Reading a nanobody interface on the LacT PRD domain

The surface this nanobody covers is made of helices and neighbouring loops on the PRD domain of LacT, a transcription antiterminator from Lacticaseibacillus casei. It mixes hydrophobic side chains with polar and charged ones. Every structure and binding effect described here is computed, not measured.

Target sequence: NIPIDVVTTTYEIIDVAQKQYRLKVLDYIYITLSDHIYEAYKRYQAGTYQETMVPDFHIQYPAEYAVAKQALQIIATNLGVQFPQSEIKNLALHFINASGEDDGE

Starting nanobody: EVQLLESGGGEVQPGGSLRLSCAASGFTISDYNMSWYRQAPGKQREWVSVIFINGRTAYAESVKGRFTISRDNAKNTLYLQMSSLRAEDTAVYYCAKWSLGFTSDFDYWGQGTLVTVKP

Folding the sequences together gives this model.
């Protein structure tokens, strides 16, 4: 039950990842990222947003972090919310997990 | 009911090796990012390593090259192979399950396993 503006925002972010940053991403990211953005939006509006304990992977995954940084701007423009900079870590994690370039197994 | 049971800790000399295990039940570990954290006495909990859903891995700089995270999906078990252990690696080690984008579900579900590296 995700709002249409969250869905279209998610698609715009994934389009940036694919076209501007040339990331190969698996299709499940459309679901997981839209679910995440909507949940983060709800937590932020309710005052229950908490900084993640996920570490910073920008050295290991620079393209995914660049996408996440741009995603924060797209979210602000389209949805009117300015998530804290720490949200870059959460957003990048979605692209790290959904990479079409599998490193093992 | 979700459970994480860490084992394999103990005392070891500097330069030694240990393998930690984390047996998971109530969920399938390959569906989640699985991670190790550690907490030394009097210090804040710190991240050690993660294996992502797609099998990619990452390590804290302090352990890179010495520790290896892996999983056995058939046994639903996460591993941490530790080698070249140092006194500063002494800590209680916890495994954790991450949600995508949020870490609220890794609230140290196991009791942890103590690793002591003697001076």
């Amino acid at each position: 039950n995700i709002p249409i503006d969250v869905v279209t925002t998610t698609y715009e972010i994934i389009d940036v990842a694919q076209k501007q940053y040339r990331l190969k991403v698996l299709d499940y990211i459309y679901i997981t990222l839209s679910d995440h953005i909507y949940e983060a939006y709800k937590r932020y509006q309710a005052g229950t947003y908490q900084e993640t304990m996920v570490p910073d992977f920008h050295i290991q995954y620079p393209a995914e972090y660049a996408v996440a940084k741009q995603a924060l701007q797209i979210i602000a423009t389209n949805l009117g919310v300015q998530f804290p900079q720490s949200e870059i870590k959460n957003l990048a994690l979605h692209f790290i997990n959904a990479s079409g370039e599998d490193d093992g197994e | 009911e979700v459970q994480l049971l860490e084992s394999g800790g103990g005392e070891v000399q500097p330069g030694g090796s240990l393998r930690l295990s984390c047996a998971a039940s109530g969920f399938t570990i390959s569906d989640y990012n699985m991670s190790w954290y550690r907490q030394a006495p009097g210090k804040q909990r710190e991240w050690v390593s993660v294996i992502f859903i797609n099998g990619r891995t990452a390590y804290a700089e302090s352990v890179k090259g010495r520790f290896t995270i892996s999983r056995d999906n058939a046994k639903n078990t996460l591993y941490l192979q530790m080698s070249s252990l140092r006194a500063e690696d002494t800590a209680v080690y916890y495994c954790a399950k991450w949600s995508l984008g949020f870490t609220s579900d890794f609230d140290y579900w196991g009791q942890g396993t103590l690793v002591t590296v003697k001076p």

Numbering runs sequentially along each chain, not by an antibody scheme. Target residues are marked as such, and all others are the binder's. Initially, Trp47, Phe52 and Trp98 gather around target Phe57, while the binder's CDR3 loop reaches across to target His36 and His94. Each candidate is made from and compared with the reference, the best design so far.

1. Problem: Is predicted binding diminished in the Gly101→Glu/Phe102→Gly candidate? Solution: No, it is essentially undiminished, and the reference stays. Removing the CDR3 ring gives up its packing on target His36, Glu39, Ala40 and Arg43. Glu101 takes over part of that patch and forms a salt bridge with target Arg43, though it sits near the like charge of target Glu39. Gains and losses plausibly cancel.

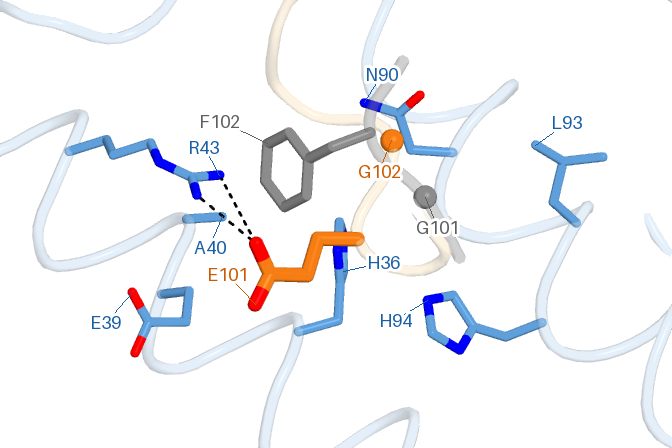
Gly101→Glu/Phe102→Gly near target His36, Glu39 and Arg43, with old side chains gray, new ones orange and target residues blue. The close-ups each come from a single predicted structure, whose polar contacts are dashed; the text counts only contacts that most of the models share.

2. Problem: Should Leu100→Ser/Phe102→Asn/Thr103→Leu bind less or more avidly than the reference? Solution: About equally avidly, by prediction, so the edits are dropped. Ser100 loses leucine's contact with target His94, and Asn102 only grazes the patch that phenylalanine covered. Position 103 moves from target Met53 and Val54 to target Leu93, His94 and Asn97, so one leucine may stand in for another.

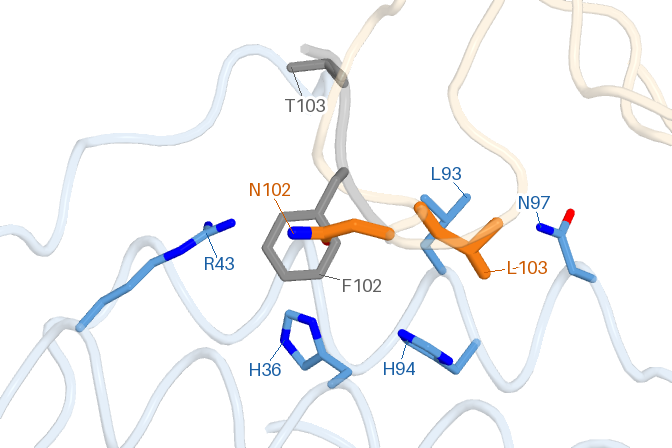
Thr103→Leu/Phe102→Asn near target His36, Leu93 and His94, with the old binder laid onto the new pose.

3. Problem: What impact does Ala58→Val have on computed binding strength? Solution: It is practically unaffected, and alanine stays. Either side chain at this CDR2 position rests on target Phe57. With valine present, Val50 loses its own contact with that ring, suggesting that the extra bulk merely redistributes packing.

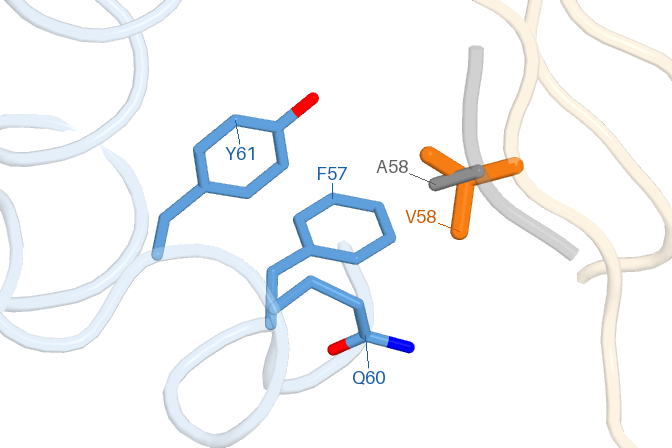
Ala58→Val beside target Phe57, Gln60 and Tyr61.

4. Problem: How would you describe the impact of Trp98→Lys/Leu100→Ser/Phe102→Asp on predicted binding? Solution: Negative, most likely, so the reference holds. Trp98 lies against target Val54, Pro55, Phe57 and Leu93, whereas Lys98, like Ser100, finds no lasting partner. Asp102 hydrogen-bonds to target His36 and His94 but approaches the negative target Asp35, and the binder shifts. Lost hydrophobic packing is a reasonable explanation, though no edit is isolated.

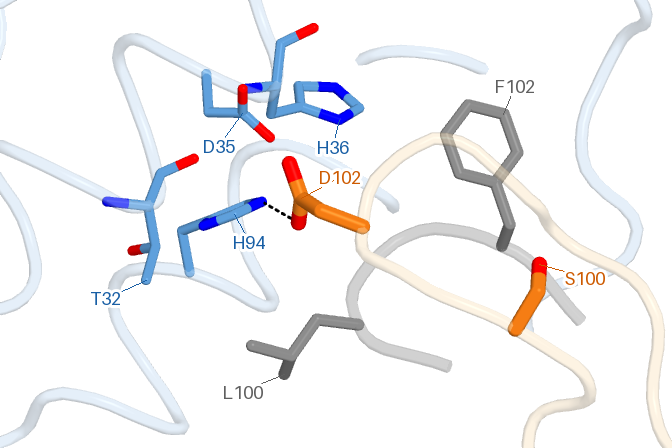
Phe102→Asp/Leu100→Ser near target Asp35, His36 and His94, with the old binder laid onto the new pose.

5. Problem: Can Gly101→Tyr be regarded as beneficial for engaging the target? Solution: No, it is predicted to be inconsequential and is not kept. The new ring packs on target Thr32, while the backbone hydrogen bond switches from target Asn90 to target His36. Elsewhere Phe52 leaves target Tyr61. The loop seems to accommodate bulk here without profiting from it.

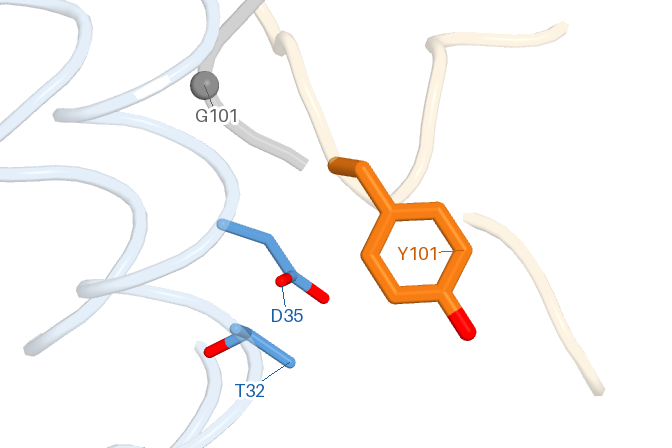
Gly101→Tyr near target Thr32 and Asp35, with the old binder laid onto the new pose.

6. Problem: Is predicted binding diminished in the Phe52→Ile/Arg56→Lys candidate? Solution: Yes, greatly, and the reference stays. In CDR2, Phe52 packs on target Phe57, Tyr61, Leu93 and Ile96, while Arg56 touches target Tyr61 and hydrogen-bonds to target Ser99. The candidate cannot be placed reliably, so its contacts are unknown. Preserving hydrophobicity and charge apparently falls short, perhaps because the flat ring, the guanidinium group or both matter.

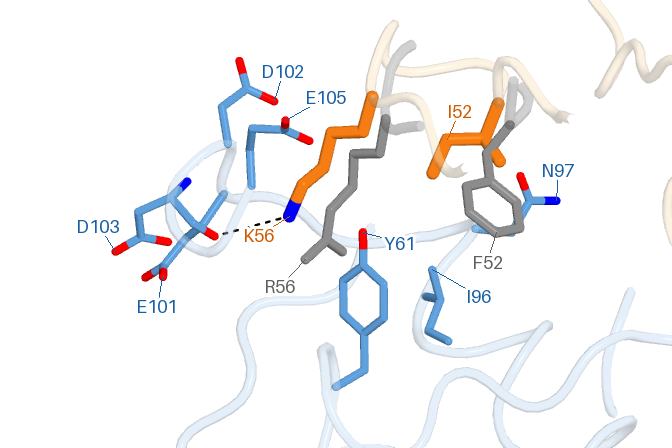
Phe52→Ile/Arg56→Lys with target Tyr61, Ile96 and Asn97.

7. Problem: Should Thr103→Ser bind less or more avidly than the reference? Solution: More avidly, by prediction, and it becomes the reference. Threonine packs on target Met53 and Val54, yet serine, one methyl group smaller, holds no steady contact. The binder resettles, bringing Tyr37 and Trp98 against target Met53 and Leu100 against target Leu93, while some other contacts lapse. Local contacts do not explain the gain, which may come from this repositioning.

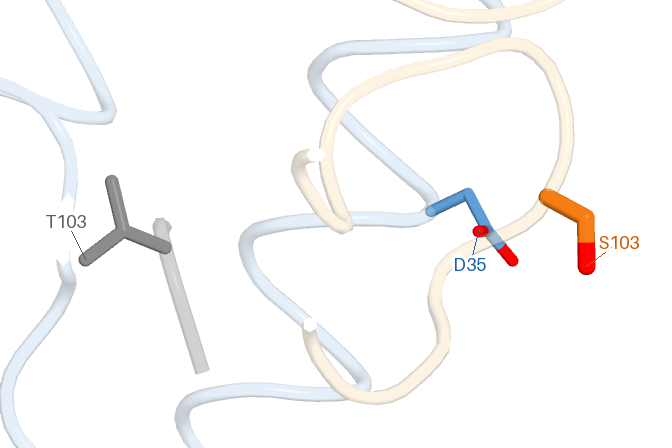
Thr103→Ser with target Asp35, the old binder laid onto the new pose.

8. Problem: What impact does Asn33→Ser/Trp98→Tyr have on computed binding strength? Solution: It increases slightly, and both edits carry forward. In CDR1, Asn33 only brushes target Leu93 and Asn97, whereas the shorter serine hydrogen-bonds to that asparagine. Tyr98 keeps tryptophan's packing on target Met53, Val54 and Pro55 but no longer reaches target Phe57 or Leu93. A better polar fit may offset the smaller ring, but the two effects cannot be separated.

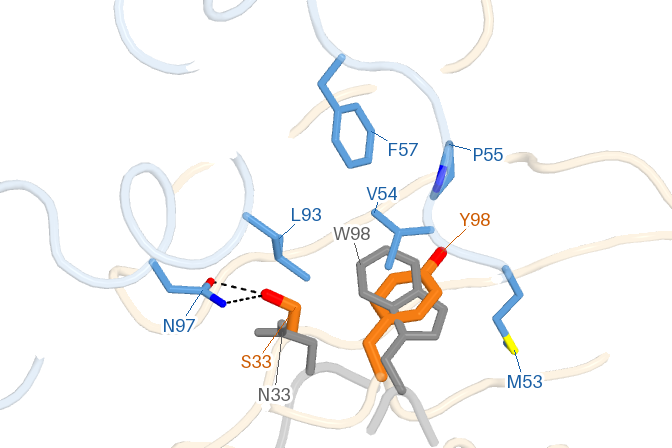
Asn33→Ser/Trp98→Tyr with target Met53, Pro55, Phe57 and Asn97.

9. Problem: How would you describe the impact of Ser33→Asn/Tyr98→Trp/Ser104→Tyr on predicted binding? Solution: Negative, most likely, and the reference is unchanged. Trp98 regains target Phe57 and Leu93, and Tyr104 meets target Leu93 and His94 where serine had no regular partner. However, the binder shifts, position 33 and Ile53 lose their hydrogen bonds to target Asn97, and Tyr37 loses its bond to the backbone of target Met53. These losses may outweigh the added packing.

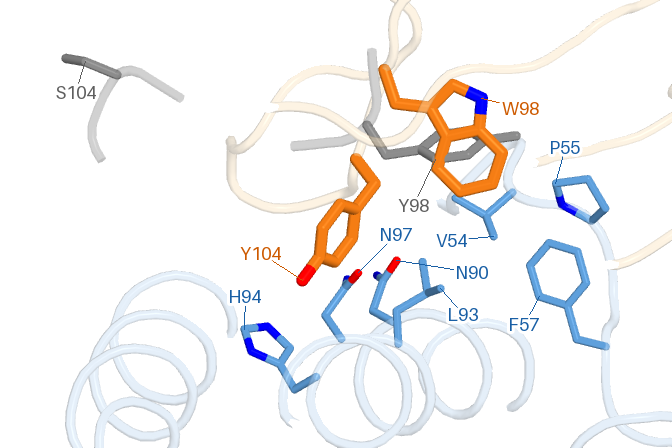
Tyr98→Trp/Ser104→Tyr with target Phe57, Leu93 and His94.

10. Problem: Can Ile53→Phe/Tyr98→Trp/Ser104→Tyr be regarded as beneficial for engaging the target? Solution: Yes, it is predicted to be beneficial and becomes the reference. In CDR2, Phe53 retains isoleucine's packing on target Asn97 and adds the aromatic target Tyr28. Trp98 again spans the hydrophobic patch from target Met53 to target Leu93, and this time Tyr104 lies on target His36 and Glu39. Candidate 9 shares two of these edits, so the difference lies with adding Phe53, keeping Ser33, or both.

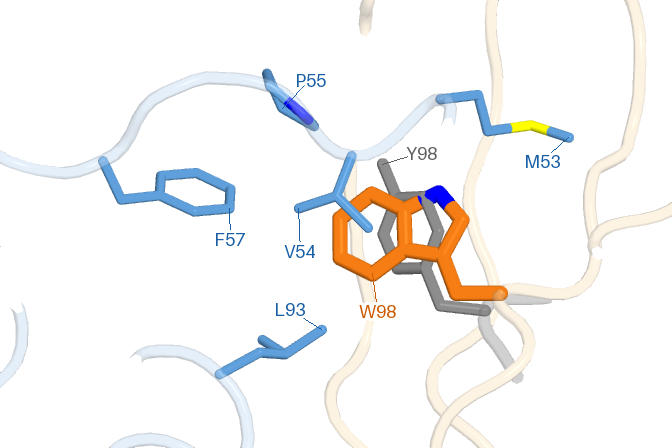
Tyr98→Trp with target Met53, Val54, Pro55, Phe57 and Leu93.

11. Problem: Is predicted binding diminished in the Ser33→Asn/Phe53→His/Phe106→Ile candidate? Solution: Yes, sharply, so the edits are discarded. Asn33 still bonds to target Asn97, and His53 adds hydrogen bonds to target Tyr28 and Asn97. In CDR3, position 106 leaves target Arg43 and Gln50 for target Met53, which Tyr37 and Trp98 stop packing on as the binder moves. Extra hydrogen bonds apparently fail to repay the disturbed packing, though the responsible edit is unclear.

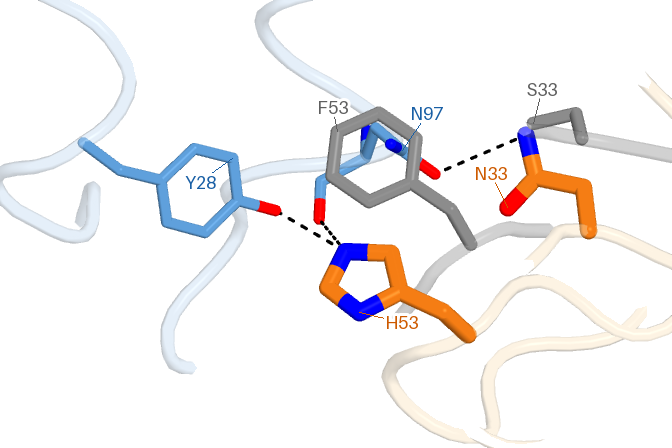
Phe53→His/Ser33→Asn with target Tyr28 and Asn97.

12. Problem: Should Tyr104→Ser/Tyr108→Ala bind less or more avidly than the reference? Solution: Less avidly, by prediction, so both CDR3 tyrosines stay. Tyr104 covers target His36 and Glu39, while Tyr108 merely skims target Met53. Neither small replacement keeps a contact, and Leu100 also loses target His36 and Asn90. The ring at 104 looks the larger loss, but Tyr108 could help shape the loop.

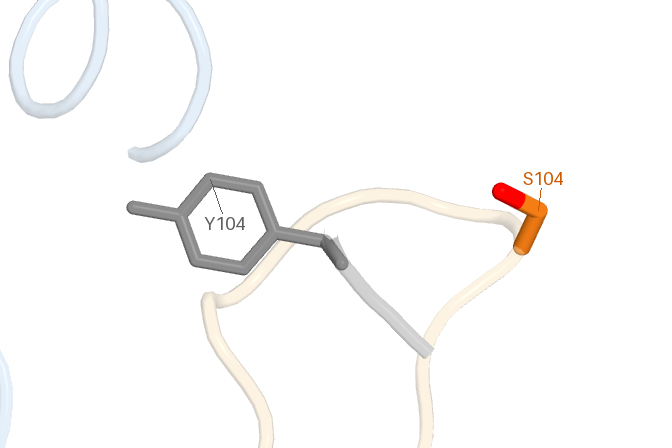
Tyr104→Ser, with the old binder laid onto the new pose and no target residue near enough to draw.

13. Problem: What impact does Asn54→Leu/Tyr104→Thr/Asp105→Tyr have on computed binding strength? Solution: It decreases greatly, and the reference holds. Asn54 hydrogen-bonds to the backbone of target Ile96 and Asn97, which a leucine side chain cannot do, and Leu54 instead touches target Leu26. Thr104 retains target His36, and Tyr105 packs broadly around target Arg43, which aspartate hardly reached. Meanwhile Trp98 loses target Met53 and Val54, so the new contacts probably come at the expense of more useful ones.

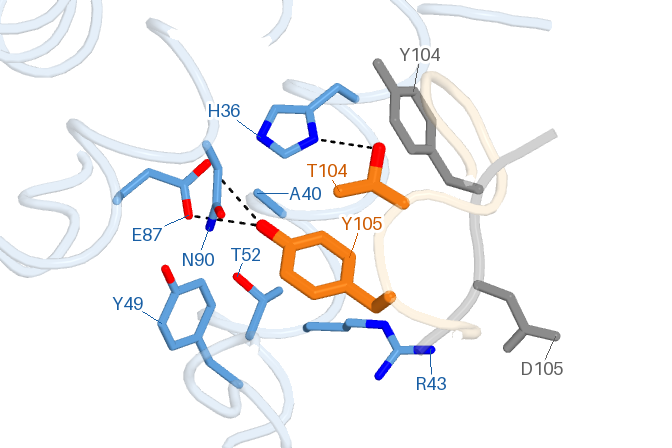
Asp105→Tyr/Tyr104→Thr with target His36, Arg43, Tyr49 and Glu87.

14. Problem: How would you describe the impact of Leu100→Ser/Asp105→Glu/Phe106→Ile on predicted binding? Solution: Negative, most likely, and nothing carries forward. Leu100 nestles among target His36, Asn90, Leu93 and His94, and Phe106 rests on target Arg43 and Gln50. Their replacements engage neither patch, while Glu105 picks up target Thr52. The binder shifts and Ser33 lets go of target Asn97, consistent with CDR3 losing hydrophobic support.

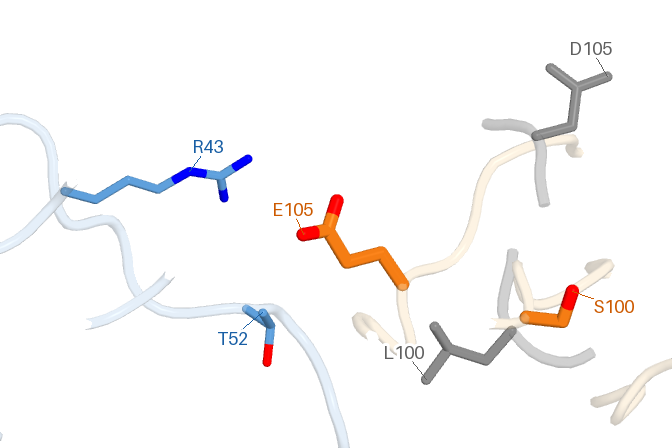
Leu100→Ser/Asp105→Glu with target Arg43 and Thr52, the old binder laid onto the new pose.

15. Problem: Can Leu100→Ser/Tyr104→Leu be regarded as beneficial for engaging the target? Solution: No, it is predicted to be highly detrimental, and the reference stays. Ser100 again loses leucine's contacts. Leu104 keeps target His36 but trades target Glu39 for target Thr52 and Asn90. As the binder moves, Tyr37 and Trp98 release target Met53. A second leucine does not appear to compensate here as it may have in candidate 2.

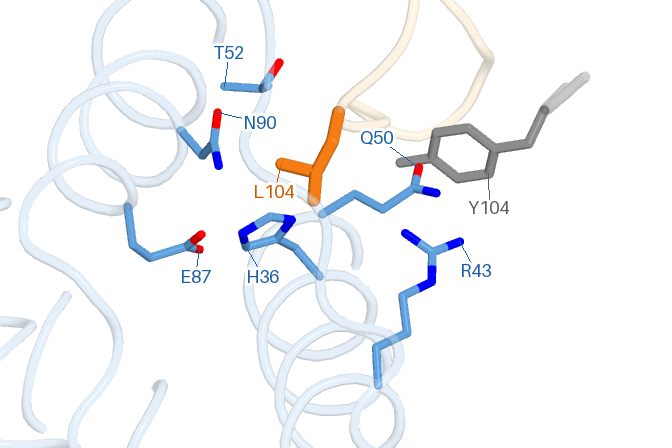
Tyr104→Leu with target His36, Thr52 and Asn90, the old binder laid onto the new pose.

The best design overall is candidate 10, predicted to bind far better than the start and modelled with a confident interface. Its net edits are Asn33→Ser/Ile53→Phe/Thr103→Ser/Ser104→Tyr.

Final nanobody: EVQLLESGGGEVQPGGSLRLSCAASGFTISDYSMSWYRQAPGKQREWVSVIFFNGRTAYAESVKGRFTISRDNAKNTLYLQMSSLRAEDTAVYYCAKWSLGFSYDFDYWGQGTLVTVKP

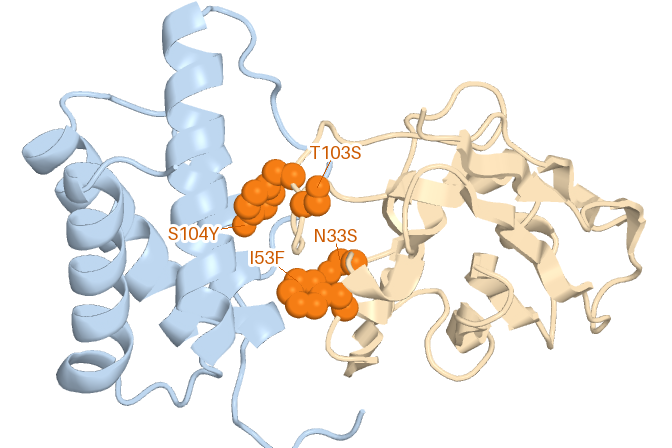
The final complex, with the target pale blue, the binder pale orange and side chains that differ from the start as orange spheres.

What does this target want from a binder? The predictions favor an aromatic core of Trp47, Phe52 and Trp98 over the hydrophobic surface around target Pro55, Phe57 and Leu93, with Tyr37 holding target Met53. Tyrosine can also serve at 98. Around target Asn97, they favor the compact hydrogen-bonding side chains Ser33 and Asn54, with Phe53 reaching to target Tyr28. In CDR3, they favor a hydrophobic Leu100 between the helices, a small Ser103, Tyr104 on target His36 and Glu39, and Phe106 on target Arg43 and Gln50.

Positions 58, 101 and 102 tolerate some changes in the starting design, without predicted gain. The predictions discourage replacing Phe52 and Arg56 together, stripping large side chains from 98, 100, 104 or 106, and adding contacts that pull the binder off target Met53. Most of these preferences come from combined edits, so they describe residues working together more securely than any one alone.